The target is V-type ATP synthase subunit F from Bacillota.

Target sequence: MKMFLISDNNDTKTGLRLAGIEGVVAHKREEVMSALTNALNDRDIGIILLTEKLMDLVYEEVMNIKLRRDYPLIVEIPDRHGTMRDTDKITKYIREAIGLKI

Starting minibinder: SIDDQLLVLLITLKDVEEKNGPDSPMYRMVAAFIERTKHRLREARRAARENGDGSVDAEDLALDLD

Modelled complex:
Amino acid sequence: MKMFLISDNNDTKTGLRLAGIEGVVAHKREEVMSALTNALNDRDIGIILLTEKLMDLVYEEVMNIKLRRDYPLIVEIPDRHGTMRDTDKITKYIREAIGLKI
Amino acid sequence: SIDDQLLVLLITLKDVEEKNGPDSPMYRMVAAFIERTKHRLREARRAARENGDGSVDAEDLALDLD
């Protein structure tokens, strides 16, 4: 079981690749939908990471997928280009909610 | 940066825990990525101290890696 990233930028793809997470860069709705369909057909992928900008682009389709499937999980992740002011708040929230120190 | 990688993994861990519980295979997988990434951050911070400048990314989040 593995994670797969669909990202609107190469910096996020490269960064998560170094963490051992495979991914692709997509910019247009059609590219995102193709990547999403391919990932849904891969039974080794348990979690799909989708950057915030791309989630907005395919929001209705993602919601439809979530209604019909419990697996894989589709997780929206922040993009430095789209959420830089909220990063510190998100970090604090997660540390408090899950009790991890990092 | 490594700090950004940790942020992404922590968000993912929270979602996975909520949906599948902390005993699920998905939770364990994300936790393993987090532990490897924490190790890389500690090594980067150690290297920055020895060099005096090079690993600015190690200081971005100011997180305790305990």

All structures here, and the binding outcomes judged from them, are computed rather than measured.

The first variant is L13M+P25S. The binder's Leu13, in helix 1, has no steady contact with the target, while Pro25, in helix 2, grazes target Met1. With this pair, the binder likely ranks alongside the starting design, which is retained. Met13 only brushes target Ile98 and Ser25 still grazes Met1, so the interface hardly changes.

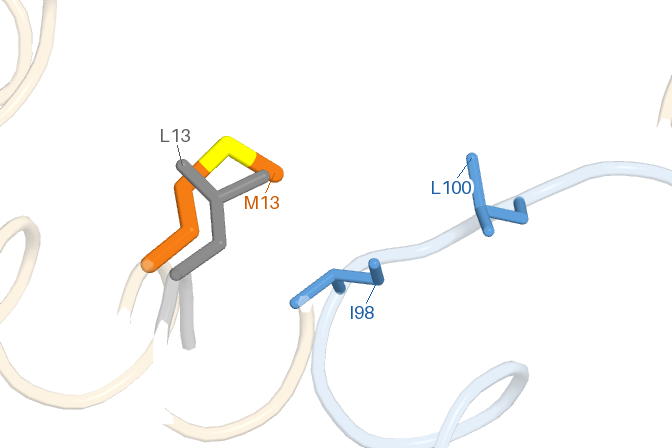
L13M near target Ile98 and Leu100, with the old side chain gray, the new one orange and target residues blue. Here and below, any dashes link polar atoms that lie close in one sampled model; the text counts only contacts that most of the models share.

L13Y+D66T replaces Leu13 and the binder's terminal loop residue, neither in steady contact with the target. Set against the starting design, this variant is a weaker predicted binder. It cannot be placed reliably on the target, so no contacts are available to explain the loss.

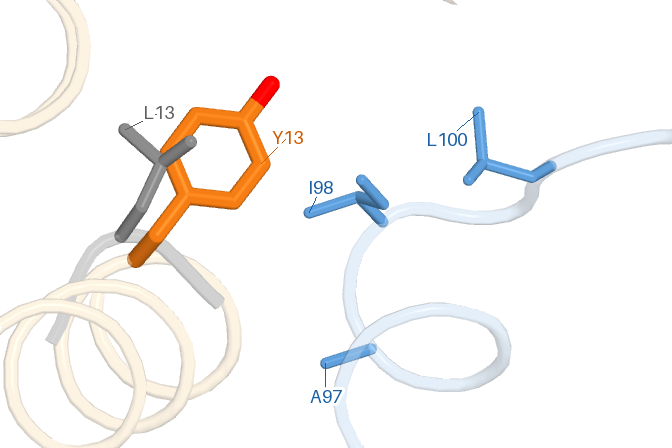
L13Y with target Ala97, Ile98 and Leu100.

N20Y changes a helix 1 asparagine that just reaches target Leu73. Swap it in and the binder ends up far stronger in the prediction, making this the best design so far. Tyr20 packs against Leu73 and hydrogen-bonds to the backbone of target Asp70. Binder Lys19 also gains a salt bridge to Asp70 and loses its close approach to the like-charged target Lys66. Tyrosine probably suits this spot because it offers both a ring for packing and a hydroxyl for hydrogen bonding.

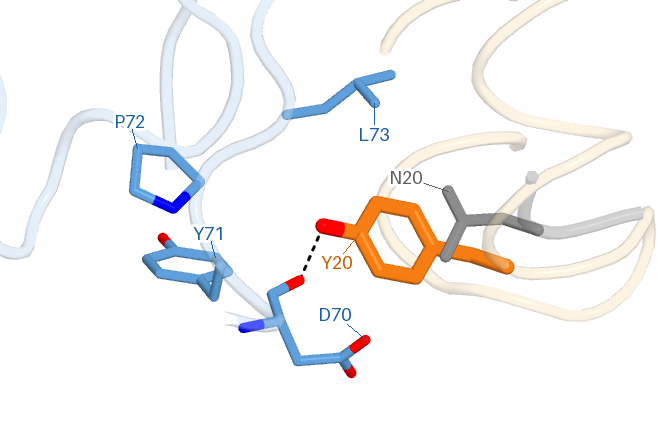
N20Y with target Asp70, Tyr71, Pro72 and Leu73.

With Tyr20 carried forward, L10I+R40V alters Leu10, now without a steady partner, and Arg40, which lies in helix 2 against target Leu18. When introduced into this binder, the pair greatly impairs predicted binding. Neither new residue holds a contact, the pose shifts, and binder Lys19 loses its salt bridge and its packing on target Leu73. Valine may be too short to reach Leu18, though the two substitutions cannot be separated here.

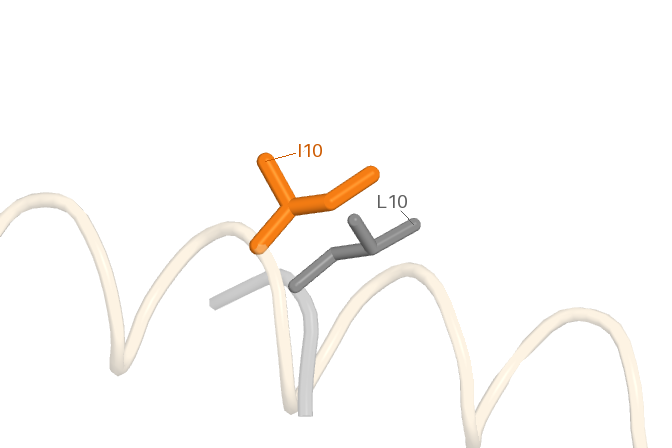
L10I, with the old binder laid onto the new pose and no target residue close enough to draw.

D4S replaces an aspartate early in helix 1 that only brushes target His81. After this substitution, the predicted affinity is about the same as for the best design so far. Ser4 has no steady partner, suggesting that the aspartate contributes little in this design.

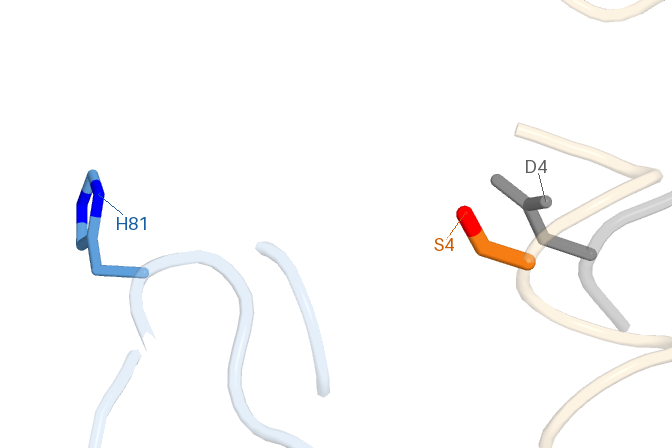
D4S with target His81.

Y20M replaces the tyrosine that contacts target Leu73 and the Asp70 backbone. Its effect on this binder is to lower the predicted affinity. Met20 keeps the packing but loses the hydrogen bond, and in a shifted pose binder Lys19 leaves Asp70 and again nears target Lys66. Hydrophobic contact alone seems unable to replace what tyrosine provides.

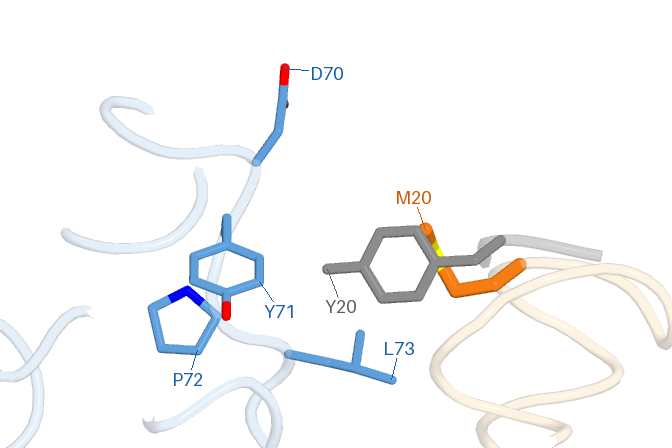
Y20M with target Asp70, Tyr71, Pro72 and Leu73.

I11G+D66Y removes a helix 1 side chain resting on target Pro78 and Tyr93, and enlarges the unengaged terminal residue. With these substitutions, the binder likely ranks below the best design so far. The pose shifts, and Tyr66 packs against target Ile94 and Ile98 while Gly11 holds no contact. Lost isoleucine packing and glycine's poor helix propensity may outweigh the gain, but neither substitution is tested alone.

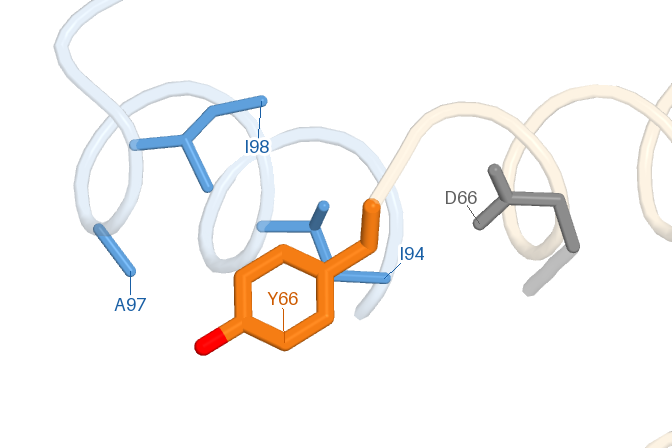
D66Y with target Ile94, Ala97 and Ile98, the old binder laid onto the new pose.

R40Y puts an aromatic ring in place of the arginine lying against target Leu18. Set against the best design so far, this variant is a much weaker predicted binder. Tyr40 finds no steady partner, and binder Lys19 comes away from target Leu73. A rigid ring probably cannot follow the path of arginine's long, flexible chain.

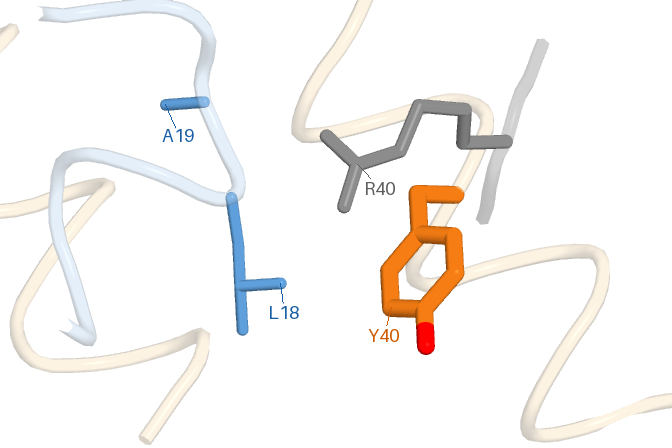
R40Y with target Leu18 and Ala19.

K14E+R40M reverses the charge of a helix 1 lysine packed against target Glu96 and again replaces the arginine at target Leu18. Introducing the pair impairs modelled binding. The pose shifts, Glu14 loses contact, and Met40 only skims Leu18. Repulsion from Glu96 and looser packing at Leu18 are both plausible causes.

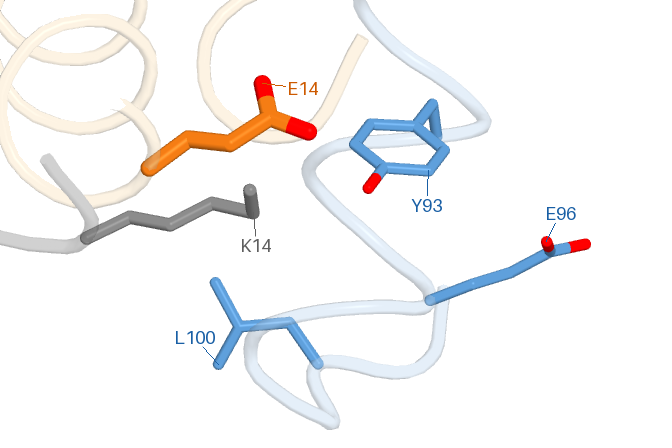
K14E with target Tyr93, Glu96 and Leu100.

D4Y places a large ring where the aspartate brushes target His81. After this substitution, the predicted affinity is essentially unchanged, and the variant is not kept. Tyr4 packs against target Thr12, Leu16, Pro78, Asp79, Arg80 and Met84 and hydrogen-bonds to the Pro78 backbone, while binder Thr12 loses target Leu49. The contacts do not explain why so much new packing brings no clear gain.

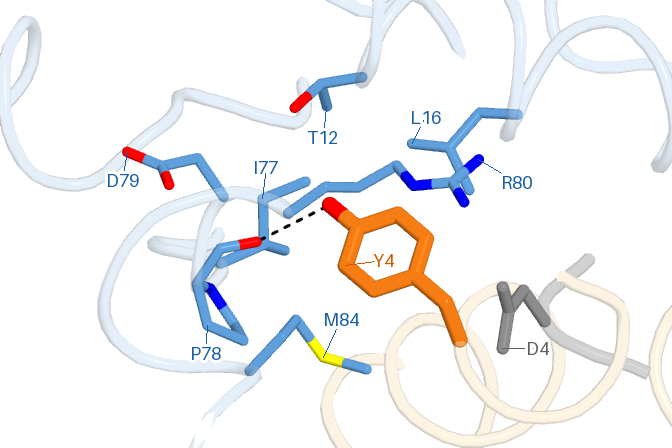
D4Y with target Thr12, Leu16, Pro78, Arg80 and Met84.

L10F+D15T changes two helix 1 residues, the unengaged Leu10 and Asp15, which rests on target Val75. Together they lower the expected affinity. Phe10 reaches target Ala97 and Thr15 touches target Leu73 and Val75, while binder Ala-sized space is not created and its Val16 loses target Ile47. These contacts give no clear reason for the decline.

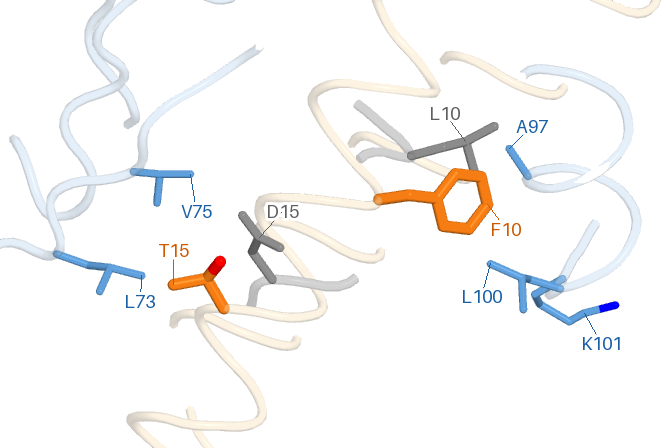
L10F+D15T with target Leu73, Val75, Ala97, Leu100 and Lys101.

L13F enlarges a leucine that now grazes target Leu100. With it, the binder likely ranks alongside the best design so far. Phe13 makes no steady contact, and the salt bridge from binder Lys19 disappears without evident cost. As methionine is also tolerated, position 13 appears peripheral to the interface.

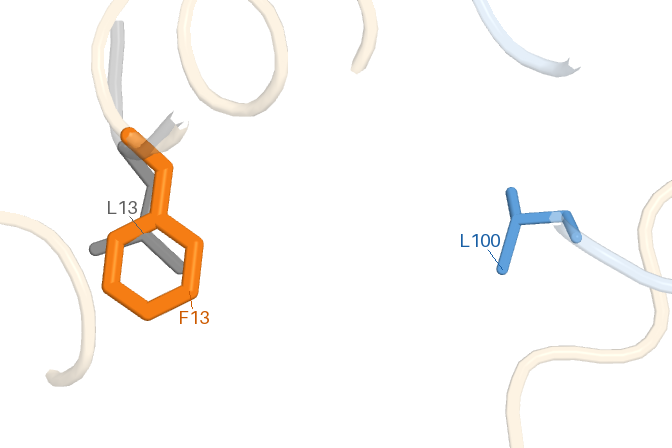
L13F with target Leu100.

V16A trims a helix 1 valine packed against target Ile47 and Leu73. Swap it in and the binder ends up a stronger predicted binder, so Ala16 joins Tyr20 in the best design so far. The alanine barely reaches Leu73 and the Lys19 salt bridge is lost, but binder Asp15 and Leu7 gain packing on target Leu73 and Ile94, respectively. A smaller residue that favors helices may let helix 1 settle better against the target.

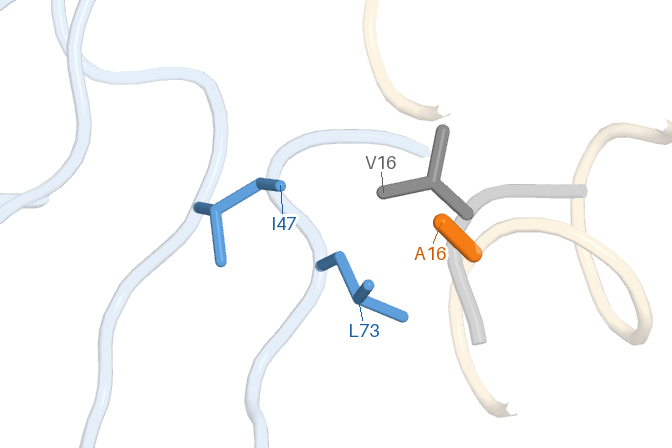
V16A with target Ile47 and Leu73.

V30L+A62G alters a helix 2 valine in light contact with target Met3 and Ile47, and a helix 3 alanine with no steady partner. Introduced into the updated binder, the pair impairs predicted binding. Leu30 packs more fully against both target residues, but binder Gln5 loses its hydrogen bond to the backbone of target Gly15. The added bulk may displace other contacts, or glycine may loosen helix 3.

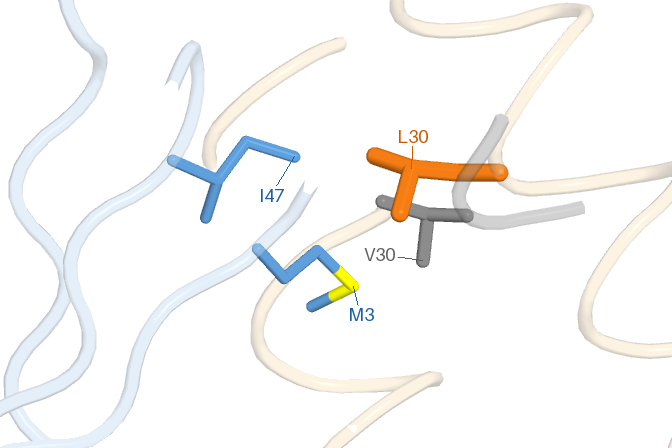
V30L with target Met3 and Ile47.

T12Y enlarges the binder's helix 1 threonine, which sits against target Ile47 and Leu49. After this substitution, the predicted affinity is far lower. No reliable pose emerges, so new contacts cannot be read. The likely reason is that a site fitting threonine has no room for tyrosine.

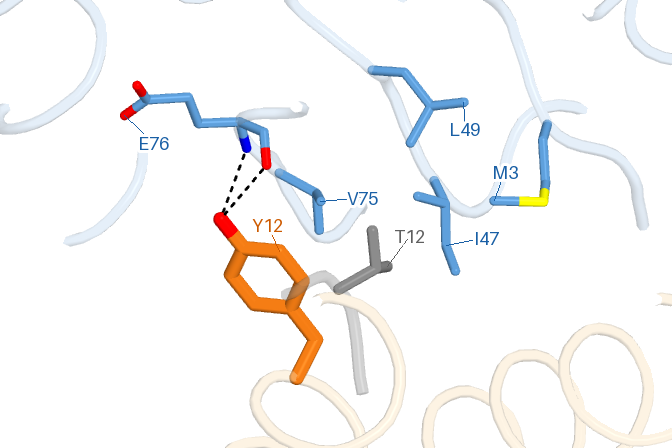
T12Y with target Met3, Ile47, Leu49, Val75 and Glu76.

R40L replaces the arginine, which in this design only skims target Leu18 and Ala19. The substitution lowers the computed affinity. Leu40 has no steady contact, as with valine and tyrosine before it. Arginine's reach and polar tip probably matter more here than hydrophobicity.

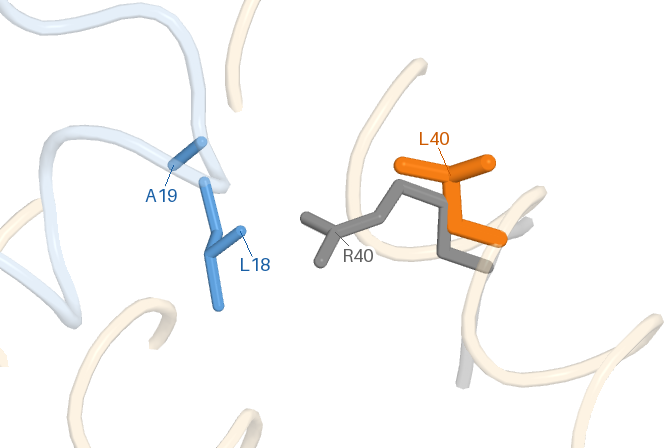
R40L with target Leu18 and Ala19.

D3A+D4Y removes two negative charges from helix 1. Asp3 has no steady partner, while Asp4 now forms a salt bridge with target Arg80 and rests on target Met84. With this pair, the binder likely ranks above the best design so far, and both substitutions are kept. Tyr4 packs against target Thr12, Leu16 and Arg80 and hydrogen-bonds to the Pro78 backbone. Ala3 grazes target Ile90 and Ile94, and binder Glu59 takes over the salt bridge to Arg80. Since D4Y alone is neutral in the earlier design, the gain may come from removing a charge beside hydrophobic residues, from the combination, or from the presence of Ala16.

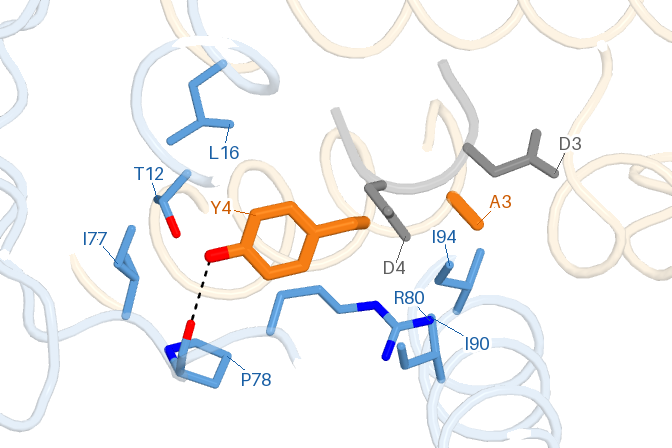
D3A+D4Y with target Thr12, Leu16, Pro78, Arg80, Ile90 and Ile94.

F33M replaces a helix 2 ring lying against target Met3, Gly20 and Ile21. Set against the best design so far, this variant is predicted to be an equivalent binder and is not kept. Met33 retains contact with Met3 and Ile21, suggesting that a flexible hydrophobic chain can stand in for the ring.

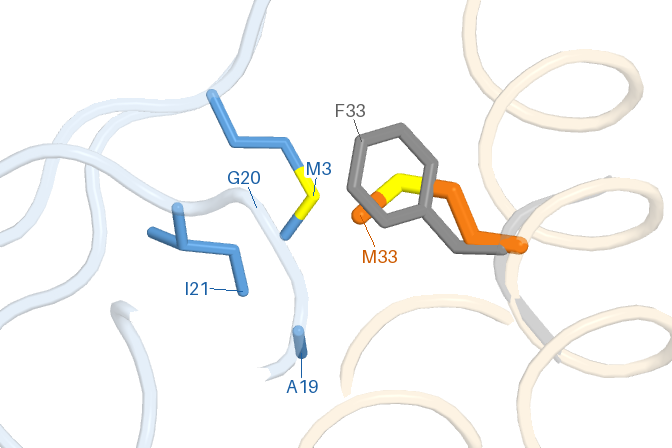
F33M with target Met3, Ala19, Gly20 and Ile21.

The best design overall carries D3A+D4Y+V16A+N20Y. It is predicted to bind far better than the start, with a confidently modelled interface.

Final sequence: SIAYQLLVLLITLKDAEEKYGPDSPMYRMVAAFIERTKHRLREARRAARENGDGSVDAEDLALDLD

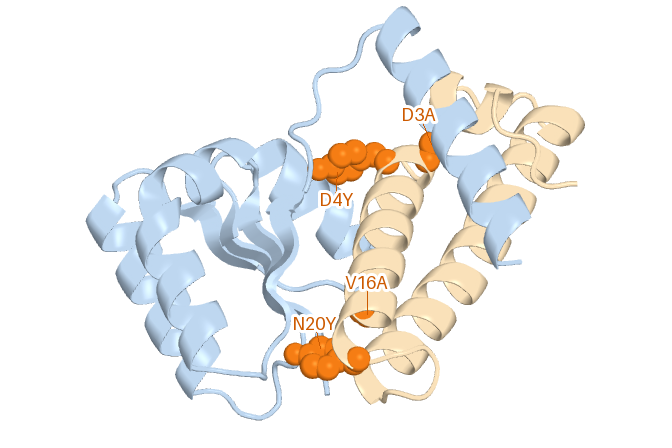
The final complex, with the target pale blue, the binder pale orange and side chains that differ from the start as orange spheres.

The predictions favor a binder that lays helix 1 along the target's hydrophobic surface and hydrogen-bonds to exposed backbone near both ends. The clearest preference is for tyrosine at binder position 20, against target Asp70 and Leu73. At the other end, binder Tyr4 and Gln5 bond to the backbone of target Pro78 and Gly15, with Tyr4 favored in the company of Ala3. Between them, binder Leu6, Leu7, Val8, Leu10 and Ile11 supply nonpolar packing, while small residues suit the stretch facing target Ile47 and Leu73: threonine at 12 and alanine at 16.

In helix 2, Met26 and Met29 cover the target's N-terminus and Ile47, position 33 accepts phenylalanine or methionine, and position 40 favors arginine, which can reach the backbone of target Leu18. In helix 3, Glu59 pairs with target Arg80. The predictions argue against tyrosine at 12, asparagine or methionine at 20, and hydrophobic or aromatic replacements for Arg40. Glycine in the helices also looks unfavorable, although it is tested only alongside other substitutions.